User: How does a nanobody grip a site that mixes exposed hydrophobic side chains, acidic groups and stretches of bare backbone? My target is thioredoxin from Bacillales.

Target sequence: MAIVHVTDQTFETEVEKQEGTVLVDFWATWCGPCKMLSPVLDDFESEFGDQLKVAKINVDDNLQTTGNFAVMGVPTLILFQDGVAIDQVSGYRSKDQIKAWIDSQTK

Starting nanobody: EVQLVESGGGLVQPGGSLRLSCAASGRIFNITSMGWYRQAPGKGRELVAGIKPDGSIIGYADSVKGRFTISRDNAKNTLYLQMNSLRPEDTAVYYCAFLVRYPSDDAYKLYLYWGQGTLVTVSS

Modelled complex:
Amino acid sequence: MAIVHVTDQTFETEVEKQEGTVLVDFWATWCGPCKMLSPVLDDFESEFGDQLKVAKINVDDNLQTTGNFAVMGVPTLILFQDGVAIDQVSGYRSKDQIKAWIDSQTK
Amino acid sequence: EVQLVESGGGLVQPGGSLRLSCAASGRIFNITSMGWYRQAPGKGRELVAGIKPDGSIIGYADSVKGRFTISRDNAKNTLYLQMNSLRPEDTAVYYCAFLVRYPSDDAYKLYLYWGQGTLVTVSS
């Protein structure tokens, strides 16, 4: 399983029409903390990808989705459950912090 | 306090053309993307076209491809939308938006500056 790179055209199908848990990373190429988070998400997906889906979306290239969710910072992680956004956090997070956050939201 | 001001809207017959402009009332630094959105009555706000500060086109909504052209003036941070072959379904309030970044300790903050909108009515 690999991280899914989504766009304004695929976001509905890959995120909002998916049952289960989807973690979405909103990022930008000029964002240093996003570059630090990228390998963390790779490691996270390698360990937990059979339990949840990880997606990434570039905010500069995907203005419809960036606007729809009123993304106010990068990196921002938004947690979707059965297609509905249930929580979000902004800023760099370690793998353990991401896991703890998701567990607190999903039981 | 910086505001975006759209202009160029109006009433036009089907098949006609309009050119929209968007200018800031002051300086905006660190723009990362710009776009035109539209909102028809009873509908959500739809991205019509996007462009980056370097002039590269992000894309167009399928409904406007081949008819609309987004462009900008790098020196003035001014955004344009050339609308040709207009149809009644293009009737909407058109908004420009500038995505702006600010650095933060472990993130960047983003602001999406919106204009007040300019009405385009396509009617025979």

Advisor: It has to cover the greasy surface while finding partners for the polar groups it buries. Here the binder's CDR3 lies against target W30 and pairs with the backbone of M72 and V74, while CDR1, CDR2 and framework residues meet the target's helical D60, D61, L63 and Q64. Numbering is sequential along each chain, not by an antibody scheme. All structures and binding effects here come from computation, not measurement.

User: Call the best design so far the template. In the first trial, would S33A disrupt binding?

Advisor: No, predicted binding looks undisturbed. Binder S33, in CDR1, hydrogen-bonds to the backbone of target D60 and rests against L63. Alanine loses the bond but keeps the packing, and binder T32 gains contacts with target W30 and D60, which may compensate. The template keeps serine.

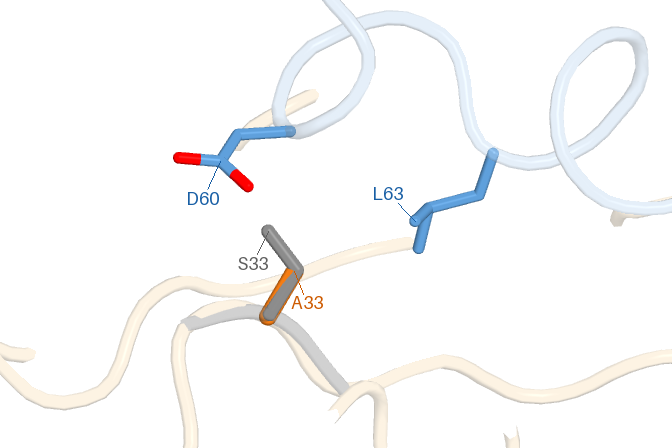
S33A beside target D60 and L63, with the old side chain gray, the new one orange and target residues blue. The close-ups each come from a single predicted structure, whose polar contacts are dashed; a bond that most other predictions lack is treated as absent in the text.

User: What does A107Y with L112F do to the strength of the complex?

Advisor: It strengthens it in the prediction. Both original CDR3 residues only graze the target, whereas Y107 lies against target G73, S90 and G91, and F112 against T66 and G67. Binder D106 loses its backbone bond to target Y92, and binder Y108 its contact with target P33. Glycines leave backbone exposed, so flat rings may suit these patches, though neither mutation can be credited alone. This variant becomes the template.

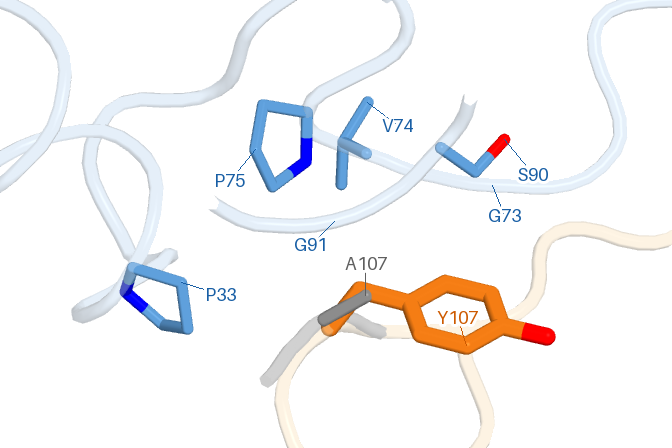
A107Y near target G73, S90 and G91.

User: Briefly, what is the expected effect of S33R?

Advisor: It is expected to diminish binding greatly. No reliable bound structure emerges, so arginine's contacts are unknown. Its charge might seem suited to target D60 and D61, but serine's spot beside D60 and L63 is probably too cramped for it.

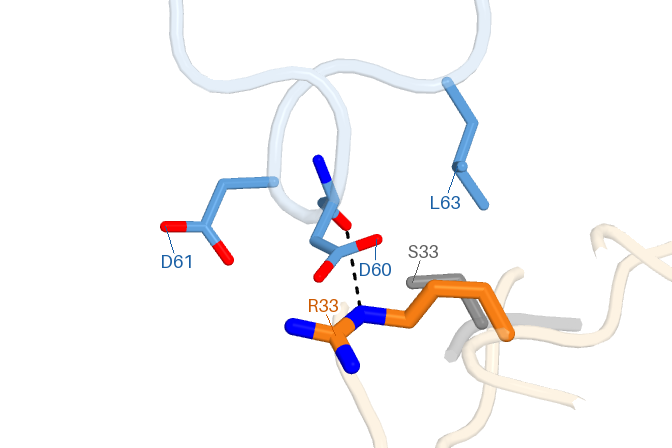
S33R with target D60, D61 and L63.

User: Is the Y108N plus L110W variant worth pursuing?

Advisor: No, it is predicted to bind far worse and cannot be placed with confidence. In the template, binder Y108 covers target W30 and C31, while binder L110 nestles among target W30, V59, M72 and G73. Both also make backbone hydrogen bonds. Removing one ring or forcing in another could upset that pairing.

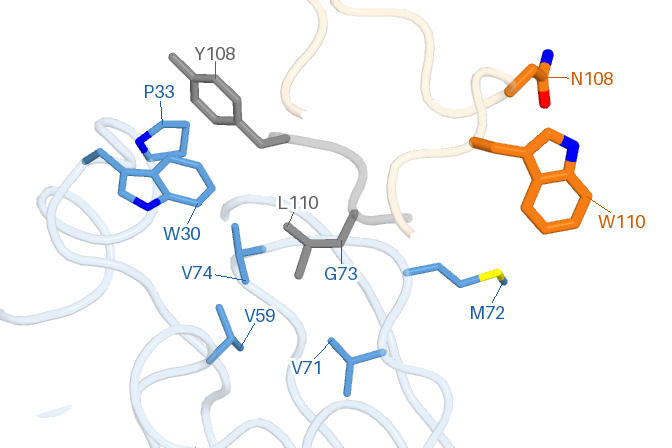
L110W and Y108N laid onto the earlier design's pose, near target W30, V59, M72 and V74.

User: True or false: S33L with Y107L would cost the binder some binding.

Advisor: True, much of the predicted binding is lost, and the bound arrangement is uncertain. Leucine lacks both the serine hydroxyl that bonds to target D60 and the flat tyrosine face that meets target G73, S90 and G91. Crowding at binder position 33 would echo S33R, but either mutation could be responsible.

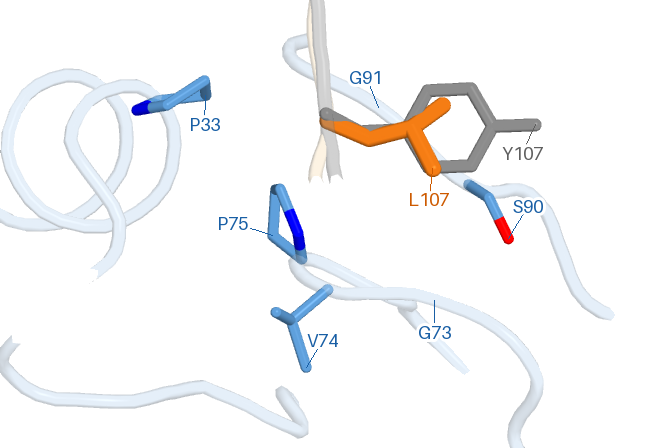
Y107L near target G73, S90 and G91.

User: Is Y108W likely to make the binder stickier?

Advisor: Yes, it is predicted to be stickier. Tryptophan keeps tyrosine's packing against target W30 and C31 and its backbone bond to V74, while binder F112 now also reaches target L63. Position 108 has the same partners, so the larger ring may simply cover them more fully. W108 joins the template.

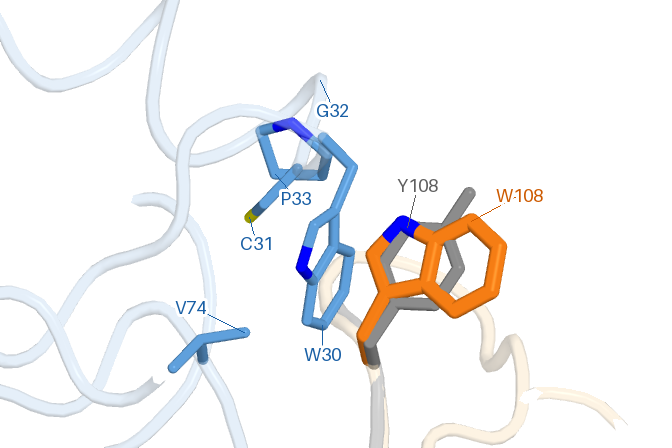
Y108W beside target W30, C31 and V74.

User: Would D106N with L110R disrupt binding?

Advisor: Yes, modelled binding is severely disrupted, with no dependable structure. In this template, binder D106 again has its backbone bond to target Y92, which asparagine could in principle keep. That makes L110R the likelier cause, since it brings a charge into the hydrophobic patch of target W30, V59 and M72, but the trial does not isolate it.

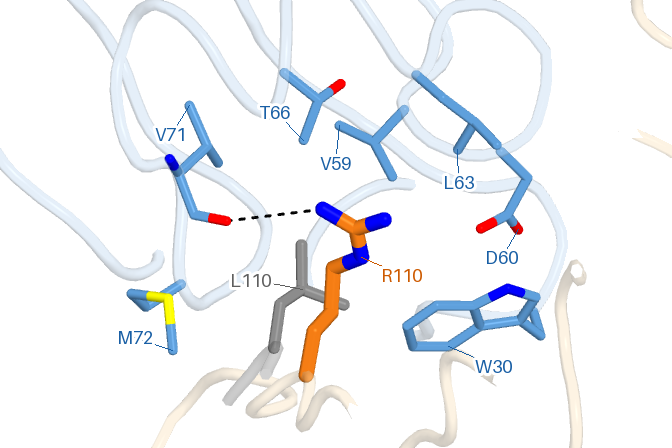
L110R among target W30, V59 and M72.

User: What does V100S do to the strength of the complex?

Advisor: Nothing notable is predicted. Neither valine nor serine at this CDR3 position touches the target consistently. Binder Y107 slips from target S90, and binder F112 from target L63, at no evident cost. The template keeps valine.

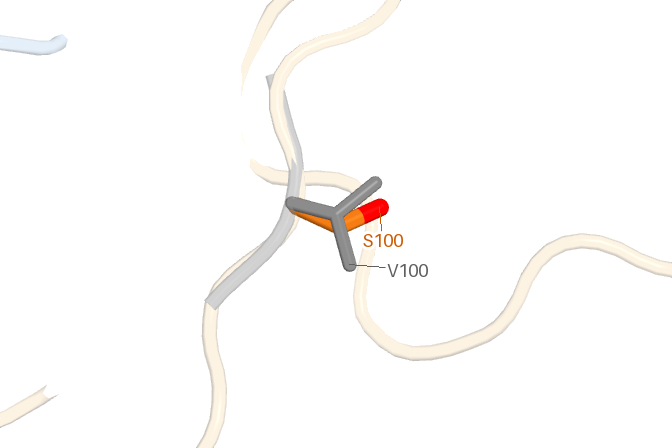
V100S, with no target residue close enough to be drawn.

User: In short, what should I expect from T32S with R101N?

Advisor: Binding is expected to fall sharply. Binder T32 in CDR1 and R101 in CDR3 both lean on target W30, and T32 hydrogen-bonds to target D60. The variant has no trustworthy placement, but both replacements offer less hydrocarbon surface, which may leave W30 poorly covered.

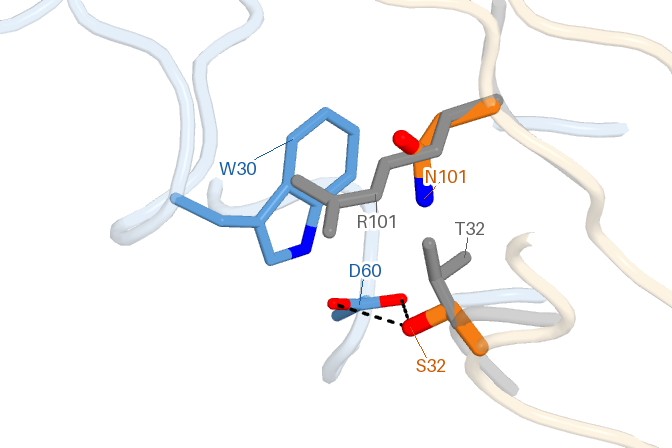
T32S and R101N near target W30 and D60.

User: Is K52R with W108Y worth pursuing?

Advisor: No, it is computed to bind worse. Arginine preserves the CDR2 salt bridge to target D61, and tyrosine keeps the contacts with target W30, C31 and V74, so the contacts do not explain the decline. Undoing the favorable Y108W could account for it, leaving arginine's own effect unknown.

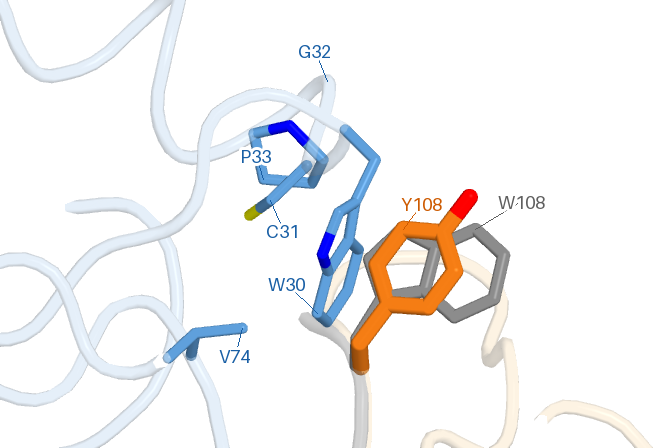
W108Y beside target W30, C31 and V74.

User: True or false: S33Y with L99M would cost some binding.

Advisor: True, the predicted loss is large, and no convincing complex forms. Binder L99, in CDR3, only brushes target V59, D60 and L63, while binder S33 bonds to the D60 backbone. Another bulky residue at 33 faring badly supports the idea of limited room, although methionine may contribute.

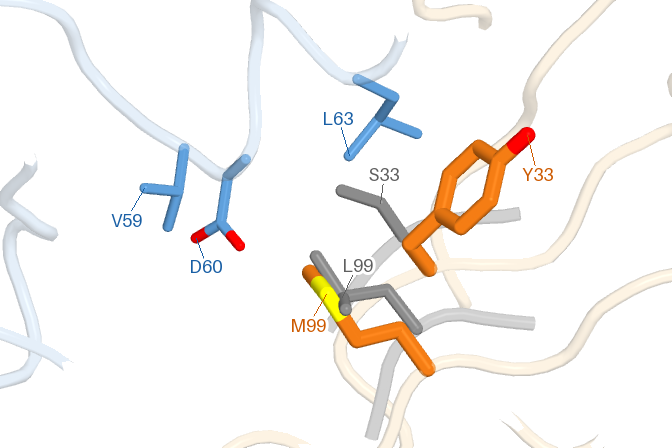
L99M and S33Y with target V59, D60 and L63.

User: Is W108Y with F112L likely to make the binder stickier?

Advisor: No, it is predicted to be less sticky. Tyrosine keeps tryptophan's partners and adds target P33, but leucine only skims target G67, where phenylalanine spans L63, T66 and G67. Both mutations restore starting residues, and the result fits a preference for broad rings without separating their shares.

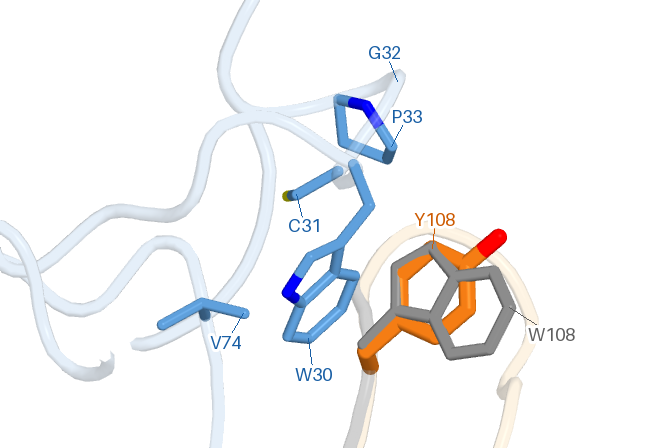
W108Y near target W30, C31, P33 and V74.

User: Would M34F with R101T disrupt binding?

Advisor: Yes, computed binding is badly disrupted. Binder position 34, in CDR1, hardly reaches target L63 either way, and T101 still meets target W30. Elsewhere, binder T32 loses its bond to target D60 and binder F112 leaves target L63, while binder L99 and W108 gain contacts with target D60 and P33, respectively. The loops may have shifted unfavorably, but the contacts do not clearly explain so large a drop.

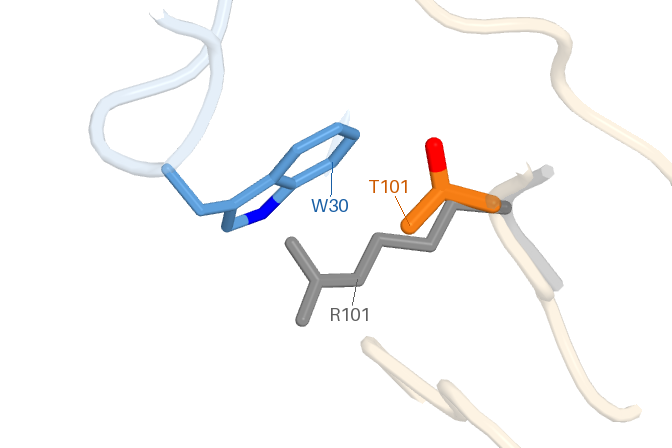
R101T beside target W30.

User: What does S104P do to the strength of the complex?

Advisor: It weakens it greatly in the prediction. Neither residue at this CDR3 position has a lasting target contact. Binder T32 loses its packing against target W30, while binder W108 gains some against target V74. Proline restricts the backbone and removes an amide hydrogen, so an altered loop shape is a plausible cause.

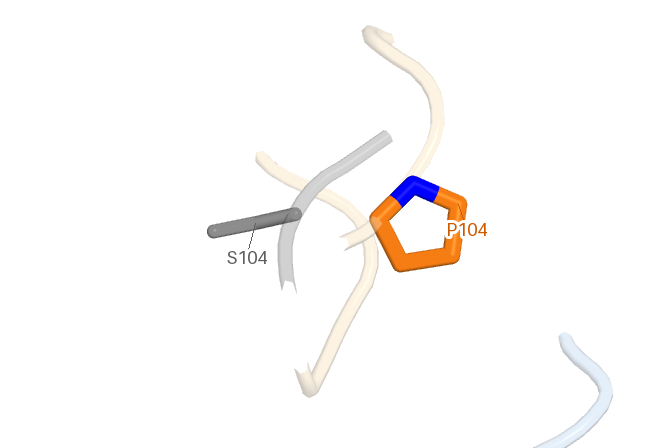
S104P, with no target residue near enough to be shown.

User: What is the expected effect of I58T with D106G?

Advisor: The pair is expected to enhance binding. In CDR2, threonine keeps isoleucine's contact with target D61. In CDR3, glycine gives up the backbone bond to target Y92 and only grazes P33, G91 and Y92. Binder S33 adds packing against target D60, while binder Y107 leaves target S90. These contacts offer no clear explanation, though a polar neighbor may suit D61, or glycine may relax the loop. Both mutations enter the template.

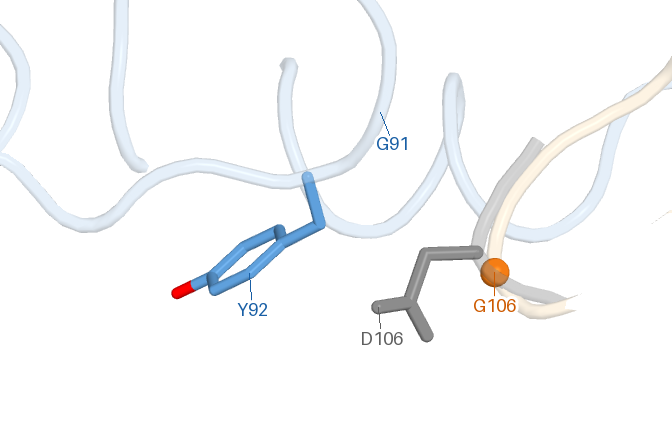
D106G near target G91 and Y92.

User: Is K52N with L99W worth pursuing?

Advisor: No, it is predicted to bind far worse. N52 touches target D60 but trades the salt bridge with D61 for a hydrogen bond, and W99 reaches target T66 as well as L63. Binder P53 and I57 gain contacts, yet hydrogen bonds vanish between binder T32 and target D60, and between binder Y37 and the target L63 backbone. The added packing apparently cannot repay the lost polar interactions.

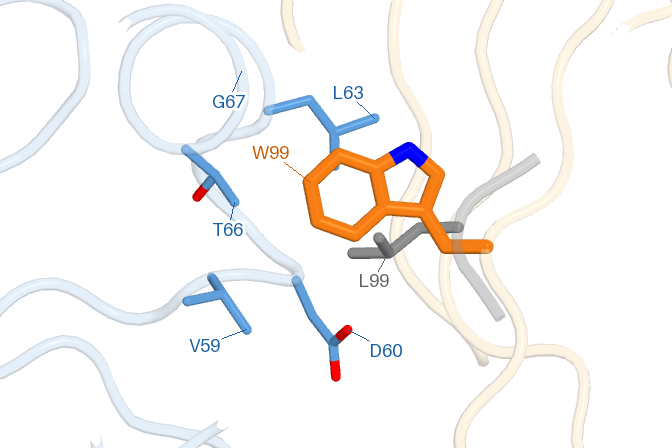
L99W beside target D60, L63 and T66.

User: Which design comes out best overall?

Advisor: The one carrying I58T, D106G, A107Y, Y108W and L112F. It is predicted to bind far better than the start, with a confidently modelled interface.

Final sequence: EVQLVESGGGLVQPGGSLRLSCAASGRIFNITSMGWYRQAPGKGRELVAGIKPDGSITGYADSVKGRFTISRDNAKNTLYLQMNSLRPEDTAVYYCAFLVRYPSDGYWKLYFYWGQGTLVTVSS

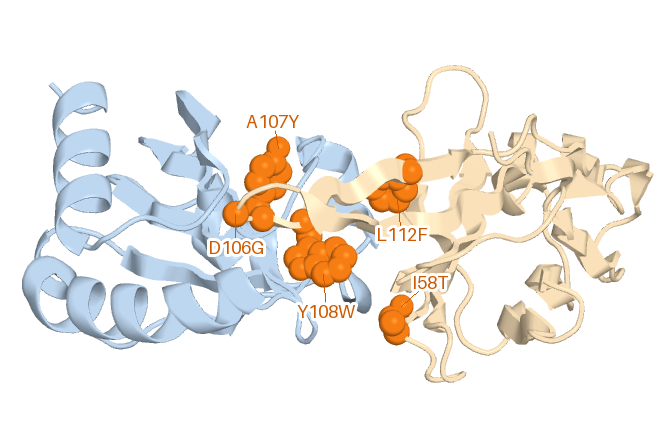
The whole final complex, with the target pale blue, the binder pale orange and side chains that differ from the start as orange spheres.

User: So what does this target want from a binder?

Advisor: The predictions favor a CDR3 that pairs with the backbone of target M72 and V74 while covering W30. That means tryptophan over tyrosine at binder position 108 and leucine retained at 110, with binder T32 and R101 also against that target ring. Binder Y107 and F112, favored as a pair, lay aromatic faces over target G73 and the L63, T66 and G67 patch.

Around the target's acidic D60 and D61 and neighboring L63, they favor keeping the hydrogen bonds from binder T32 and Y37, a positive charge at 52 and a small residue at 33. Binder T58 and G106 help in combination.

They argue against bulk at binder position 33 and proline at 104. Less certainly, because these mutations come paired, they disfavor charge or extra bulk at 110, larger residues at 34 and 99, and shorter ones at 32, 52, 101 and 108.